The target is the Antitoxin Xre/MbcA/ParS-like toxin-binding domain-containing protein from the Parcubacteria group.

Target sequence: MSVNVAVWDAVQDTLGVDITAALITGQARICKARAKFFEYDADPQNAPVEVIKRFNFVTKIVFLLEGSYNDFGIQRWFLRKRAQLDDASPLEILKGDWDPQDPEPQKVLKLAKETYGGQSAT

Starting nanobody, numbered sequentially along the chain: EVQLVESGGGLVQPGGSLRLSCTASGMISGIRGMGWYRQAPGNQRELAATIFAYGVIIYADSVKGRFTISRDKNTVYLQMNSLKPEDTAVYYCHLLYKSYDSPPYIYWGQGTQVTVSS

Modelled complex:
């Protein structure tokens, strides 16, 4: 399992450090998440397998959202609570030690797929 | 202005294969993704497959393992194997365009009919 450094930089540029760190590092506390993110950012190809799995999953969501939103809109998309997610935000579901194969992360991906192509921009 | 030219649709029996292609005329840079939506009668358009920049690929669950998307510059291909009647739909090529500071924009093809009938 690997990461493309150009993709790593592109996703970080889109989401910013804090959202990216919260989504991928497995750390619930933002200060620790940020510190771990900077450690991985120095050499993304050597990040832990779980971090790379979460990053690759987040990448799919980000690229799907680029069809509907600019960077600010994508950041807000992760922060907004949604009835389809039982009033959780995508970030609340995708923080800490989550697994892309679990049902709740898959619901977030489904929402991003439904956004792609202009079906709904909420 | 970008035009999407699609080909490769048609009638095929269940279990058969088709290969769709779509070429974007007039655009070389700014392509963030290309892919295929499909729309069955009475349904909304749904994503079948898309390939984004850096080779990031997404499939609908219903086609995963049977469809393969690929891209060569401004042409996208969809190899559709093990076709089922539920794959019957109009398939629309799409291109996601994004440039610096412009809003994202999606160009759509006119659609090509795929019919899977026993």
């Amino acid at each position: 399992m690997s990461v493309n450094v150009a993709v790593w930089d592109a996703v970080q540029d889109t989401l910013g450090v804090d959202i990216t760190a919260a989504l991928i590092t497995g750390q619930a506390r933002i200060c620790k998440a940020r510190a771990k993110f900077f450690e991985y950012d120095a050499d993304p190809q050597n990040a832990p397998v779980e971090v790379i799995k979460r990053f690759n999953f987040v990448t799919k969501i980000v690229f799907l959202l680029e069809g509907s939103y600019n960077d600010f809109g994508i950041q807000r998309w992760f922060l907004r609570k949604r009835a389809q997610l039982d009033d959780a935000s995508p970030l609340e579901i995708l923080k800490g030690d989550w697994d892309p194969q679990d049902p709740e992360p898959q619901k977030v991906l489904k929402l991003a797929k439904e956004t792609y192509g202009g079906q709904s921009a909420t | 202005e970008v035009q999407l030219v699609e080909s490769g649709g048609g009638l095929v029996q269940p279990g058969g294969s088709l290969r769709l292609s779509c070429t974007a005329s007039g655009m070389i840079s700014g392509i963030r993704g290309m892919g295929w939506y499909r729309q069955a009668p009475g349904n909304q358009r749904e994503l079948a497959a898309t390939i984004f920049a850096y080779g990031v690929i997404i499939y609908a669950d219903s086609v995963k393992g049977r469809f393969t998307i690929s891209r060569d510059k401004n042409t996208v291909y969809l190899q559709m194997n093990s076709l089922k009647p539920e794959d019957t739909a109009v398939y629309y090529c799409h291109l996601l365009y994004k440039s610096y500071d412009s809003p994202p924009y999606i160009y759509w093809g006119q659609g090509t009919q795929v019919t899977v009938s026993s």

None of these binders has been made or assayed, so every structure and every effect on binding is a prediction.

The first candidate carries Pro104Ile in CDR3, and predicted affinity falls sharply. The proline rests against the target's Glu66 and Gly67, while isoleucine reaches only Glu66. Farther away, the binder's Leu96 picks up target Tyr116, but its Tyr54 loses target Phe63. The compact proline ring may hold the loop in a shape that fits closely over Gly67. The starting design remains the template.

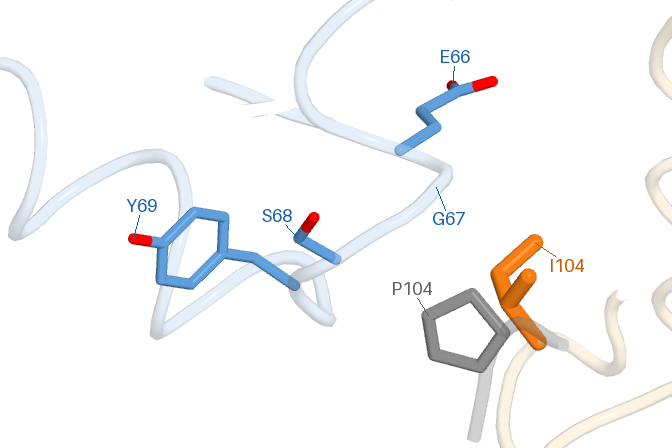
Pro104Ile beside target Glu66, Gly67, Ser68 and Tyr69, with the old side chain in gray, the new one in orange and the target's residues in blue. Throughout, dashed lines are the polar contacts of just the one model drawn; the text goes by what most predictions agree on, which may be fewer bonds.

With Phe52Met + Tyr54Trp + Ile58Val + Leu96Ile, predicted affinity drops steeply. No reliable binding arrangement emerges, so only the old contacts can be read. In CDR2, Phe52 lies against the target's Phe63, Leu64 and Tyr116, Tyr54 against Ala6, Val7 and Phe63, and Ile58 against Lys60 and Leu64. Leu96 in CDR3 covers target Gly67. Reshaping so much hydrophobic surface at once may spoil the fit, but no single substitution can be blamed.

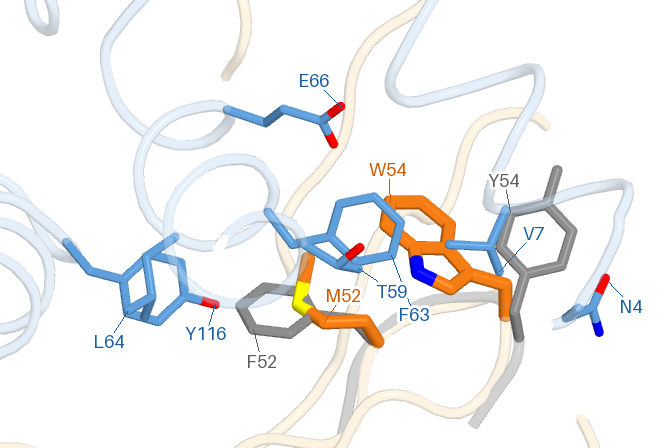
Tyr54Trp and Phe52Met, overlaid on the earlier design's pose, near target Val7, Phe63, Leu64 and Tyr116.

Leu96Pro lowers predicted affinity. Proline only grazes target Gly67, which the leucine covered, and the binder's Ile106 makes contact there instead. The binder's Tyr37 loses its hydrogen bond to the backbone of target Tyr116. Its Thr50 and Leu47 also leave that tyrosine, with Leu47 now meeting target Lys113. Proline is short and restricts the backbone, which plausibly disturbs the neighbors that surround Tyr116.

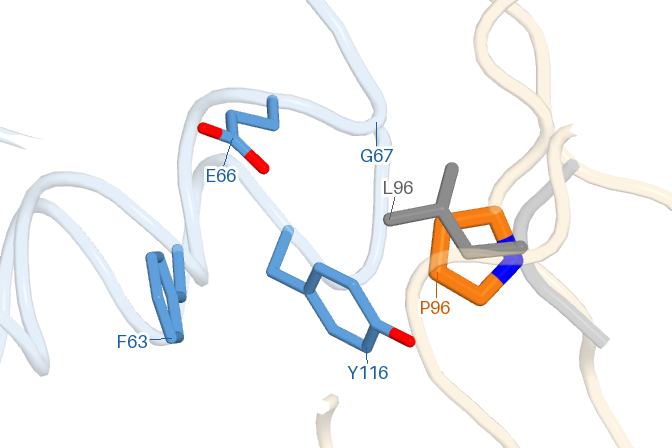
Leu96Pro with target Phe63, Glu66, Gly67 and Tyr116.

The next candidate is Phe52Val alone, and predicted affinity falls. Valine still touches the target's Phe63 and Tyr116 but cannot reach Leu64. There are gains nearby: the binder's Thr50 hydrogen-bonds to Tyr116, Ala53 meets Phe63, and Tyr54 reaches target Ala10. These apparently do not make up for a ring that spans the whole hydrophobic patch.

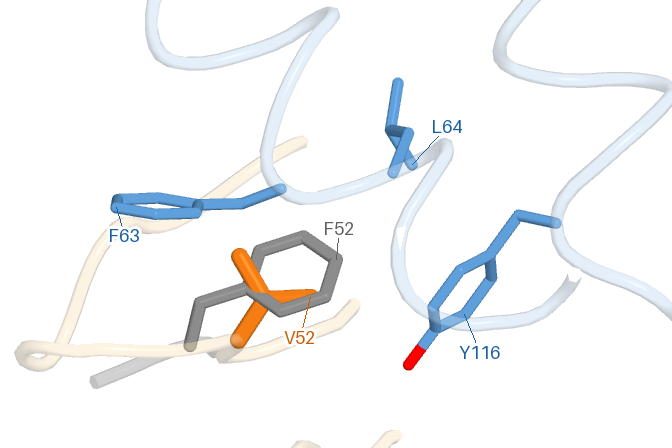
Phe52Val with target Phe63, Leu64 and Tyr116.

For Ile106Phe in CDR3, predicted affinity rises. Isoleucine only brushes the target's Tyr116 and Gly117, whereas phenylalanine lies against both and extends to Gly67. The binder's Thr50 also gains a hydrogen bond to Tyr116. Glycines have no side chain to shield their backbone, so a flat ring can settle close to them, which probably explains the gain. This candidate becomes the template.

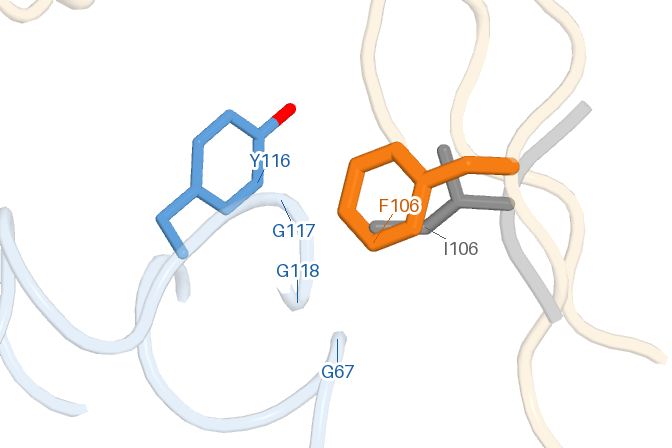
Ile106Phe with target Gly67, Tyr116, Gly117 and Gly118.

Thr50Asp + Phe52Leu + Ile58Val + Phe106Met brings a large fall in predicted affinity, and the complex cannot be modelled with confidence. In the template, the binder's Thr50, Phe52 and Phe106 all touch target Tyr116, and Ile58 sits against target Lys60 and Leu64. Removing aromatic rings while placing a charge beside Tyr116 could well be costly, though the effects cannot be separated. The template keeps Phe106.

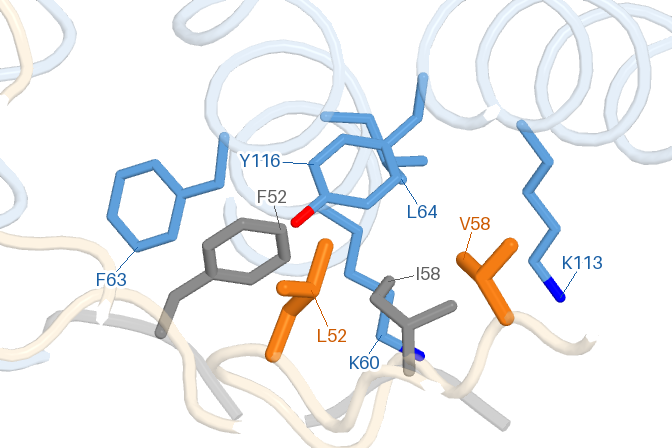
Phe52Leu and Ile58Val with target Lys60, Phe63, Leu64, Lys113 and Tyr116.

Predicted affinity goes up with Ala53Ile + Ile58Val + Leu96Phe. In CDR2, Ile53 makes firm contact with target Phe63, which alanine hardly reached. Val58 keeps the target's Lys60 and Leu64 and adds Lys113, presumably meeting the hydrocarbon stems of the lysines. In CDR3, Phe96 covers target Gly67 as leucine did and spreads to Glu66 and Tyr116. Each position broadens its contact, so the credit belongs to the set. All three substitutions enter the template, which also shows that Val58 can be accommodated despite its presence in two earlier setbacks.

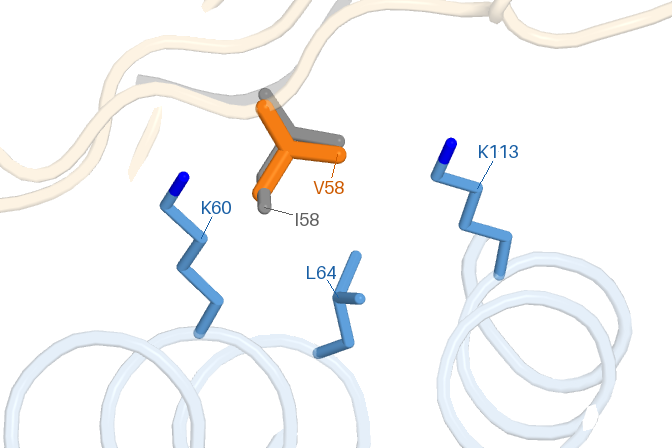
Ile58Val with target Lys60, Leu64 and Lys113.

The candidate Ile57Glu + Ser99Asp + Tyr100Ser + Phe106His raises predicted affinity. Histidine retains the ring contacts with the target's Gly67, Tyr116 and Gly117 and adds a hydrogen bond to the Gly67 backbone, which phenylalanine's side chain cannot make. The binder's Pro104 gains target Ser68, while its Tyr37 and His94 lose their hydrogen bonds to Tyr116. Position 57 in CDR2 only skims target Lys60 before and after, and positions 99 and 100 in CDR3 make no lasting contact. His106 offers the most visible explanation, but it is not tested alone, and the added negative charges may contribute. All four substitutions are carried into the template.

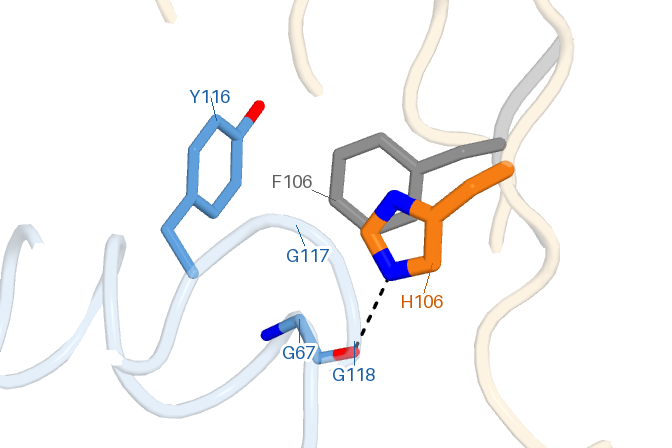
Phe106His with target Gly67, Tyr116, Gly117 and Gly118.

Under Phe96Arg + Ser102Gly + His106Phe, all in CDR3, predicted affinity falls a long way. The candidate has no dependable modelled position on the target. Arginine puts a flexible, charged side chain where Phe96 lay across the target's Glu66, Gly67 and Tyr116, and Phe106 cannot supply histidine's hydrogen bond to Gly67. Ser102 had no stable contact, though glycine could loosen the loop. Since Phe106 served well earlier, suspicion leans toward the other substitutions, without proof.

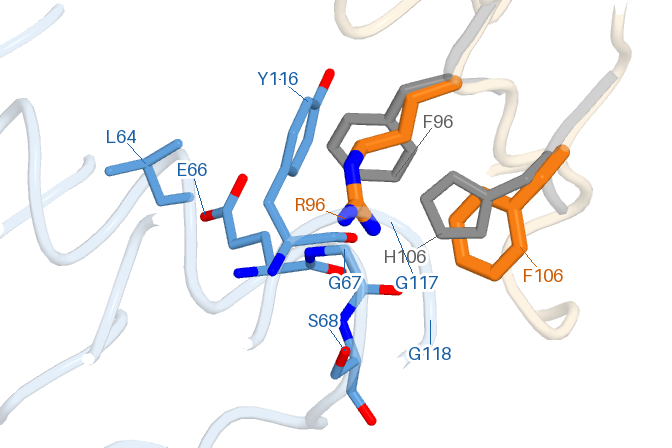
Phe96Arg and His106Phe, superimposed on the earlier design's pose, near target Glu66, Gly67, Tyr116 and Gly117.

Phe52Tyr + Ile53Val + Tyr54Ile + Phe96Tyr cuts predicted affinity severely, again without a trustworthy model of the complex. The tyrosines add hydroxyls to rings that lay against the target's Leu64, Gly67 and Tyr116, and burying a hydroxyl without a partner is costly. Tyr54Ile removes the ring that covered target Ala6, Val7 and Phe63, while Ile53 touches Phe63 only lightly in this template. Which change matters most is unresolved.

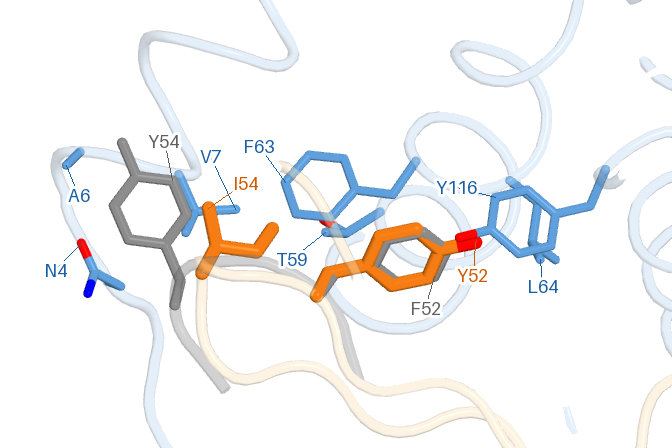
Phe52Tyr and Tyr54Ile, placed on the earlier design's pose, near target Ala6, Val7, Phe63, Leu64 and Tyr116.

With Phe52Val + Tyr59Phe + His106Asn, the fall in predicted affinity is large. Val52 holds only target Phe63, giving up Leu64 and Tyr116. Asn106 preserves the hydrogen bond to the target's Gly67 backbone and the contact with Gly117, but no longer lies against Gly67 or Tyr116. Phe59 in CDR2 keeps its backbone hydrogen bond to target Lys113. The binder's Tyr37 regains its bond to the Tyr116 backbone, and Tyr54 reaches target Ala10. The hydrogen bonds thus survive, which points to lost ring contacts as the likely cost, in line with Phe52Val on its own.

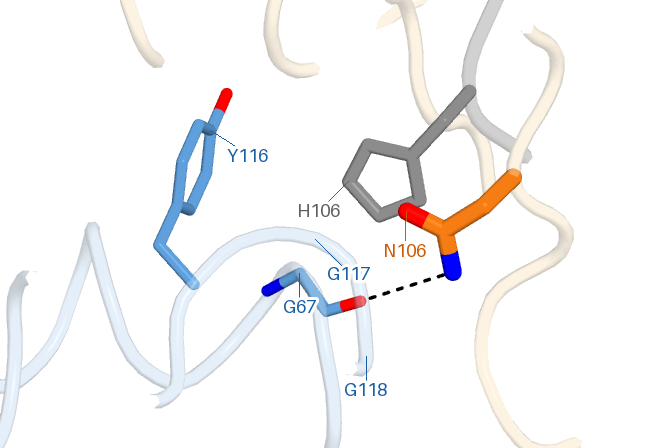
His106Asn with target Gly67, Tyr116, Gly117 and Gly118.

Val56Leu, in CDR2, sends predicted affinity sharply down. Both side chains touch the target's Thr59, Lys60 and Phe63, and the binder's Tyr37 even recovers its hydrogen bond to the target's Tyr116 backbone. The contacts do not explain the loss. Leucine may simply be too long for a snug space against the helix.

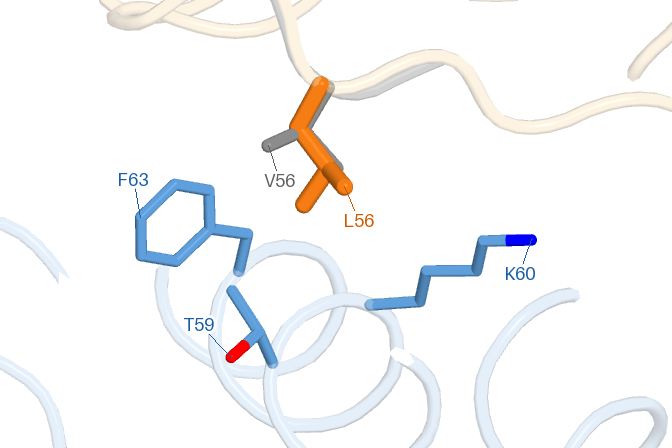
Val56Leu with target Thr59, Lys60 and Phe63.

Predicted affinity falls heavily for Phe52Gly. Glycine is left with a faint contact to target Phe63 and none to Leu64 or Tyr116. The binder's Thr50 and Val58 now meet Phe63, and Tyr37 bonds to the Tyr116 backbone, but Tyr54 loses Phe63 and His106 loses Tyr116. Together with the valine result, this suggests that Phe52 both fills the hydrophobic patch and helps keep its neighbors in place.

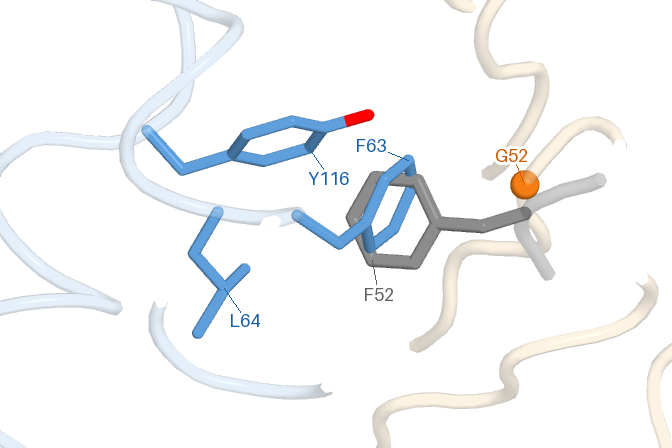
Phe52Gly with target Phe63, Leu64 and Tyr116.

The combination Gly33Trp + Glu57Asp + His94Met produces a steep fall in predicted affinity. Gly33 in CDR1 scarcely touched target Tyr116, whereas tryptophan lies against target Phe63 and Gly67 and hydrogen-bonds to the Phe63 backbone. However, the whole binder shifts. Met94 in CDR3 loses the contact histidine made with Tyr116, framework Leu47 and CDR2 Thr50 leave that residue too, and framework Tyr37 loses a hydrogen bond to the target's Gly117 backbone. Asp57 stays marginal to target Lys60. The bulky tryptophan may pry the binder away from Tyr116, although His94Met could share the blame.

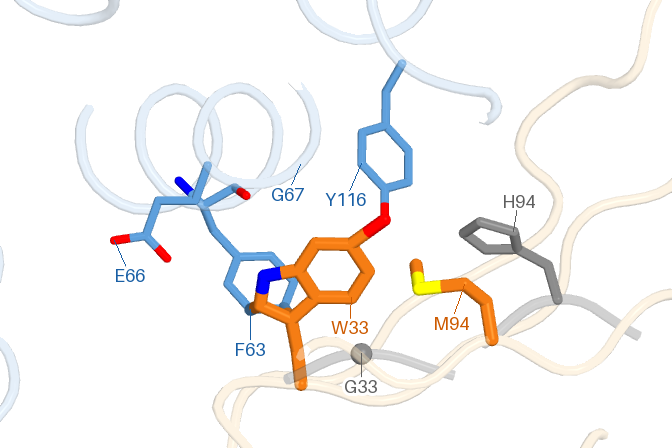
Gly33Trp and His94Met with target Phe63, Glu66, Gly67 and Tyr116.

Phe96Leu + Pro103Glu + Pro104Lys leaves predicted affinity about the same. Leu96 reaches the target's Glu66, Gly67 and Tyr116 just as phenylalanine did, and position 103 stays clear of the target. Lys104 trades proline's contacts with target Gly67 and Ser68 for contact with Glu66 and a hydrogen bond to the Tyr69 backbone. The binder's Val56 loses target Lys60, and His106 loses Tyr116. Gains and losses seem to balance. Proline is therefore replaceable at 104 in this setting, perhaps because lysine offers a polar interaction that isoleucine could not. The template is unchanged.

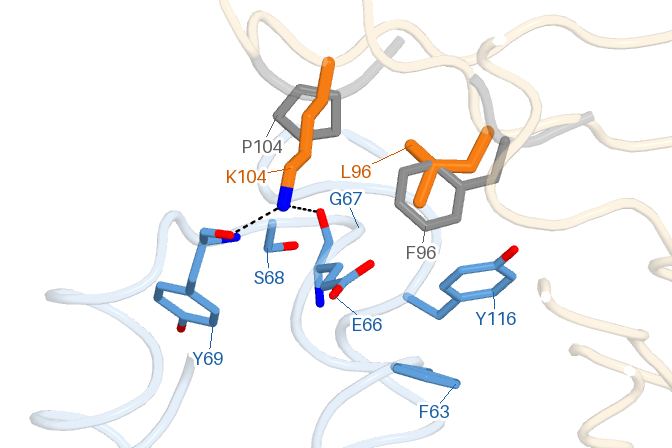
Phe96Leu and Pro104Lys with target Glu66, Gly67, Ser68, Tyr69 and Tyr116.

With Tyr59Arg, predicted affinity holds roughly steady. The hydrogen bond to target Lys113 comes from the binder's backbone and persists with arginine, which probably explains why the side chain matters little. The substitution is not adopted.

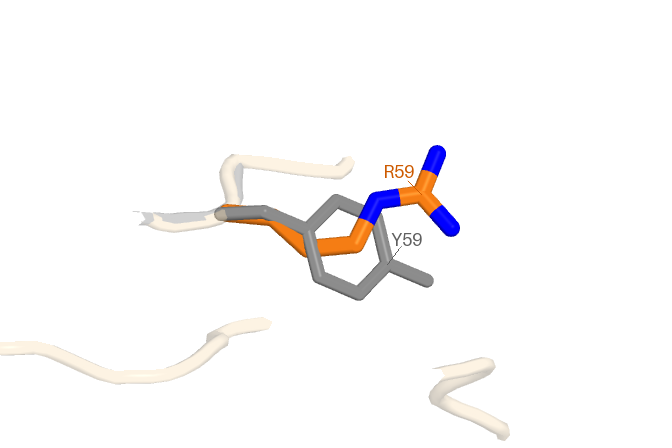
Tyr59Arg, with no target residue near enough to be drawn.

The best design is the standing template, which differs from the start by Ala53Ile + Ile57Glu + Ile58Val + Leu96Phe + Ser99Asp + Tyr100Ser + Ile106His. Its predicted affinity is far higher than the starting nanobody's, and its interface is modelled with confidence.

Final sequence: EVQLVESGGGLVQPGGSLRLSCTASGMISGIRGMGWYRQAPGNQRELAATIFIYGVEVYADSVKGRFTISRDKNTVYLQMNSLKPEDTAVYYCHLFYKDSDSPPYHYWGQGTQVTVSS

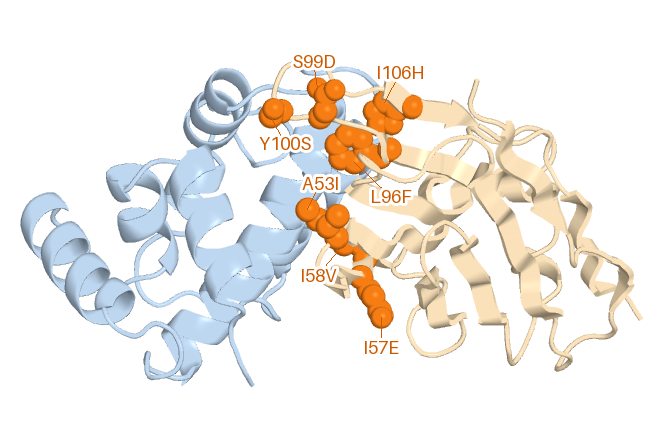
The whole final complex, with the target in pale blue, the binder in pale orange and the side chains that differ from the start as orange spheres.

The predictions favor a binder that surrounds the target's Tyr116 and covers the helical surface formed by Phe63, Leu64 and Gly67. On the binder, Phe52 is the clearest requirement, bridging Phe63, Leu64 and Tyr116, while Tyr37, Leu47, Thr50 and His94 line the tyrosine. Position 106 does best with a flat ring, and the best design uses a histidine that also bonds to the Gly67 backbone. Position 96 suits a sizeable hydrophobic residue, either phenylalanine or leucine. Compact valines fit at 56 and 58, with Tyr54 extending the contact to target Ala6 and Val7. Salt bridges from the binder's Arg32 to target Glu66 and from its Asp61 to target Lys113 complete the modelled interface, although neither is tested by substitution. The side chain at 59 appears to have room to vary.

The predictions argue against shrinking Phe52, lengthening Val56 to leucine, or placing proline at 96 or isoleucine at 104. Bulk at 33 and charge at 50 or 96 are also suspect, though they appear only alongside other substitutions. Extra hydrogen bonds do not rescue predicted affinity in candidates that give up close contact around the target's Tyr116 and Leu64.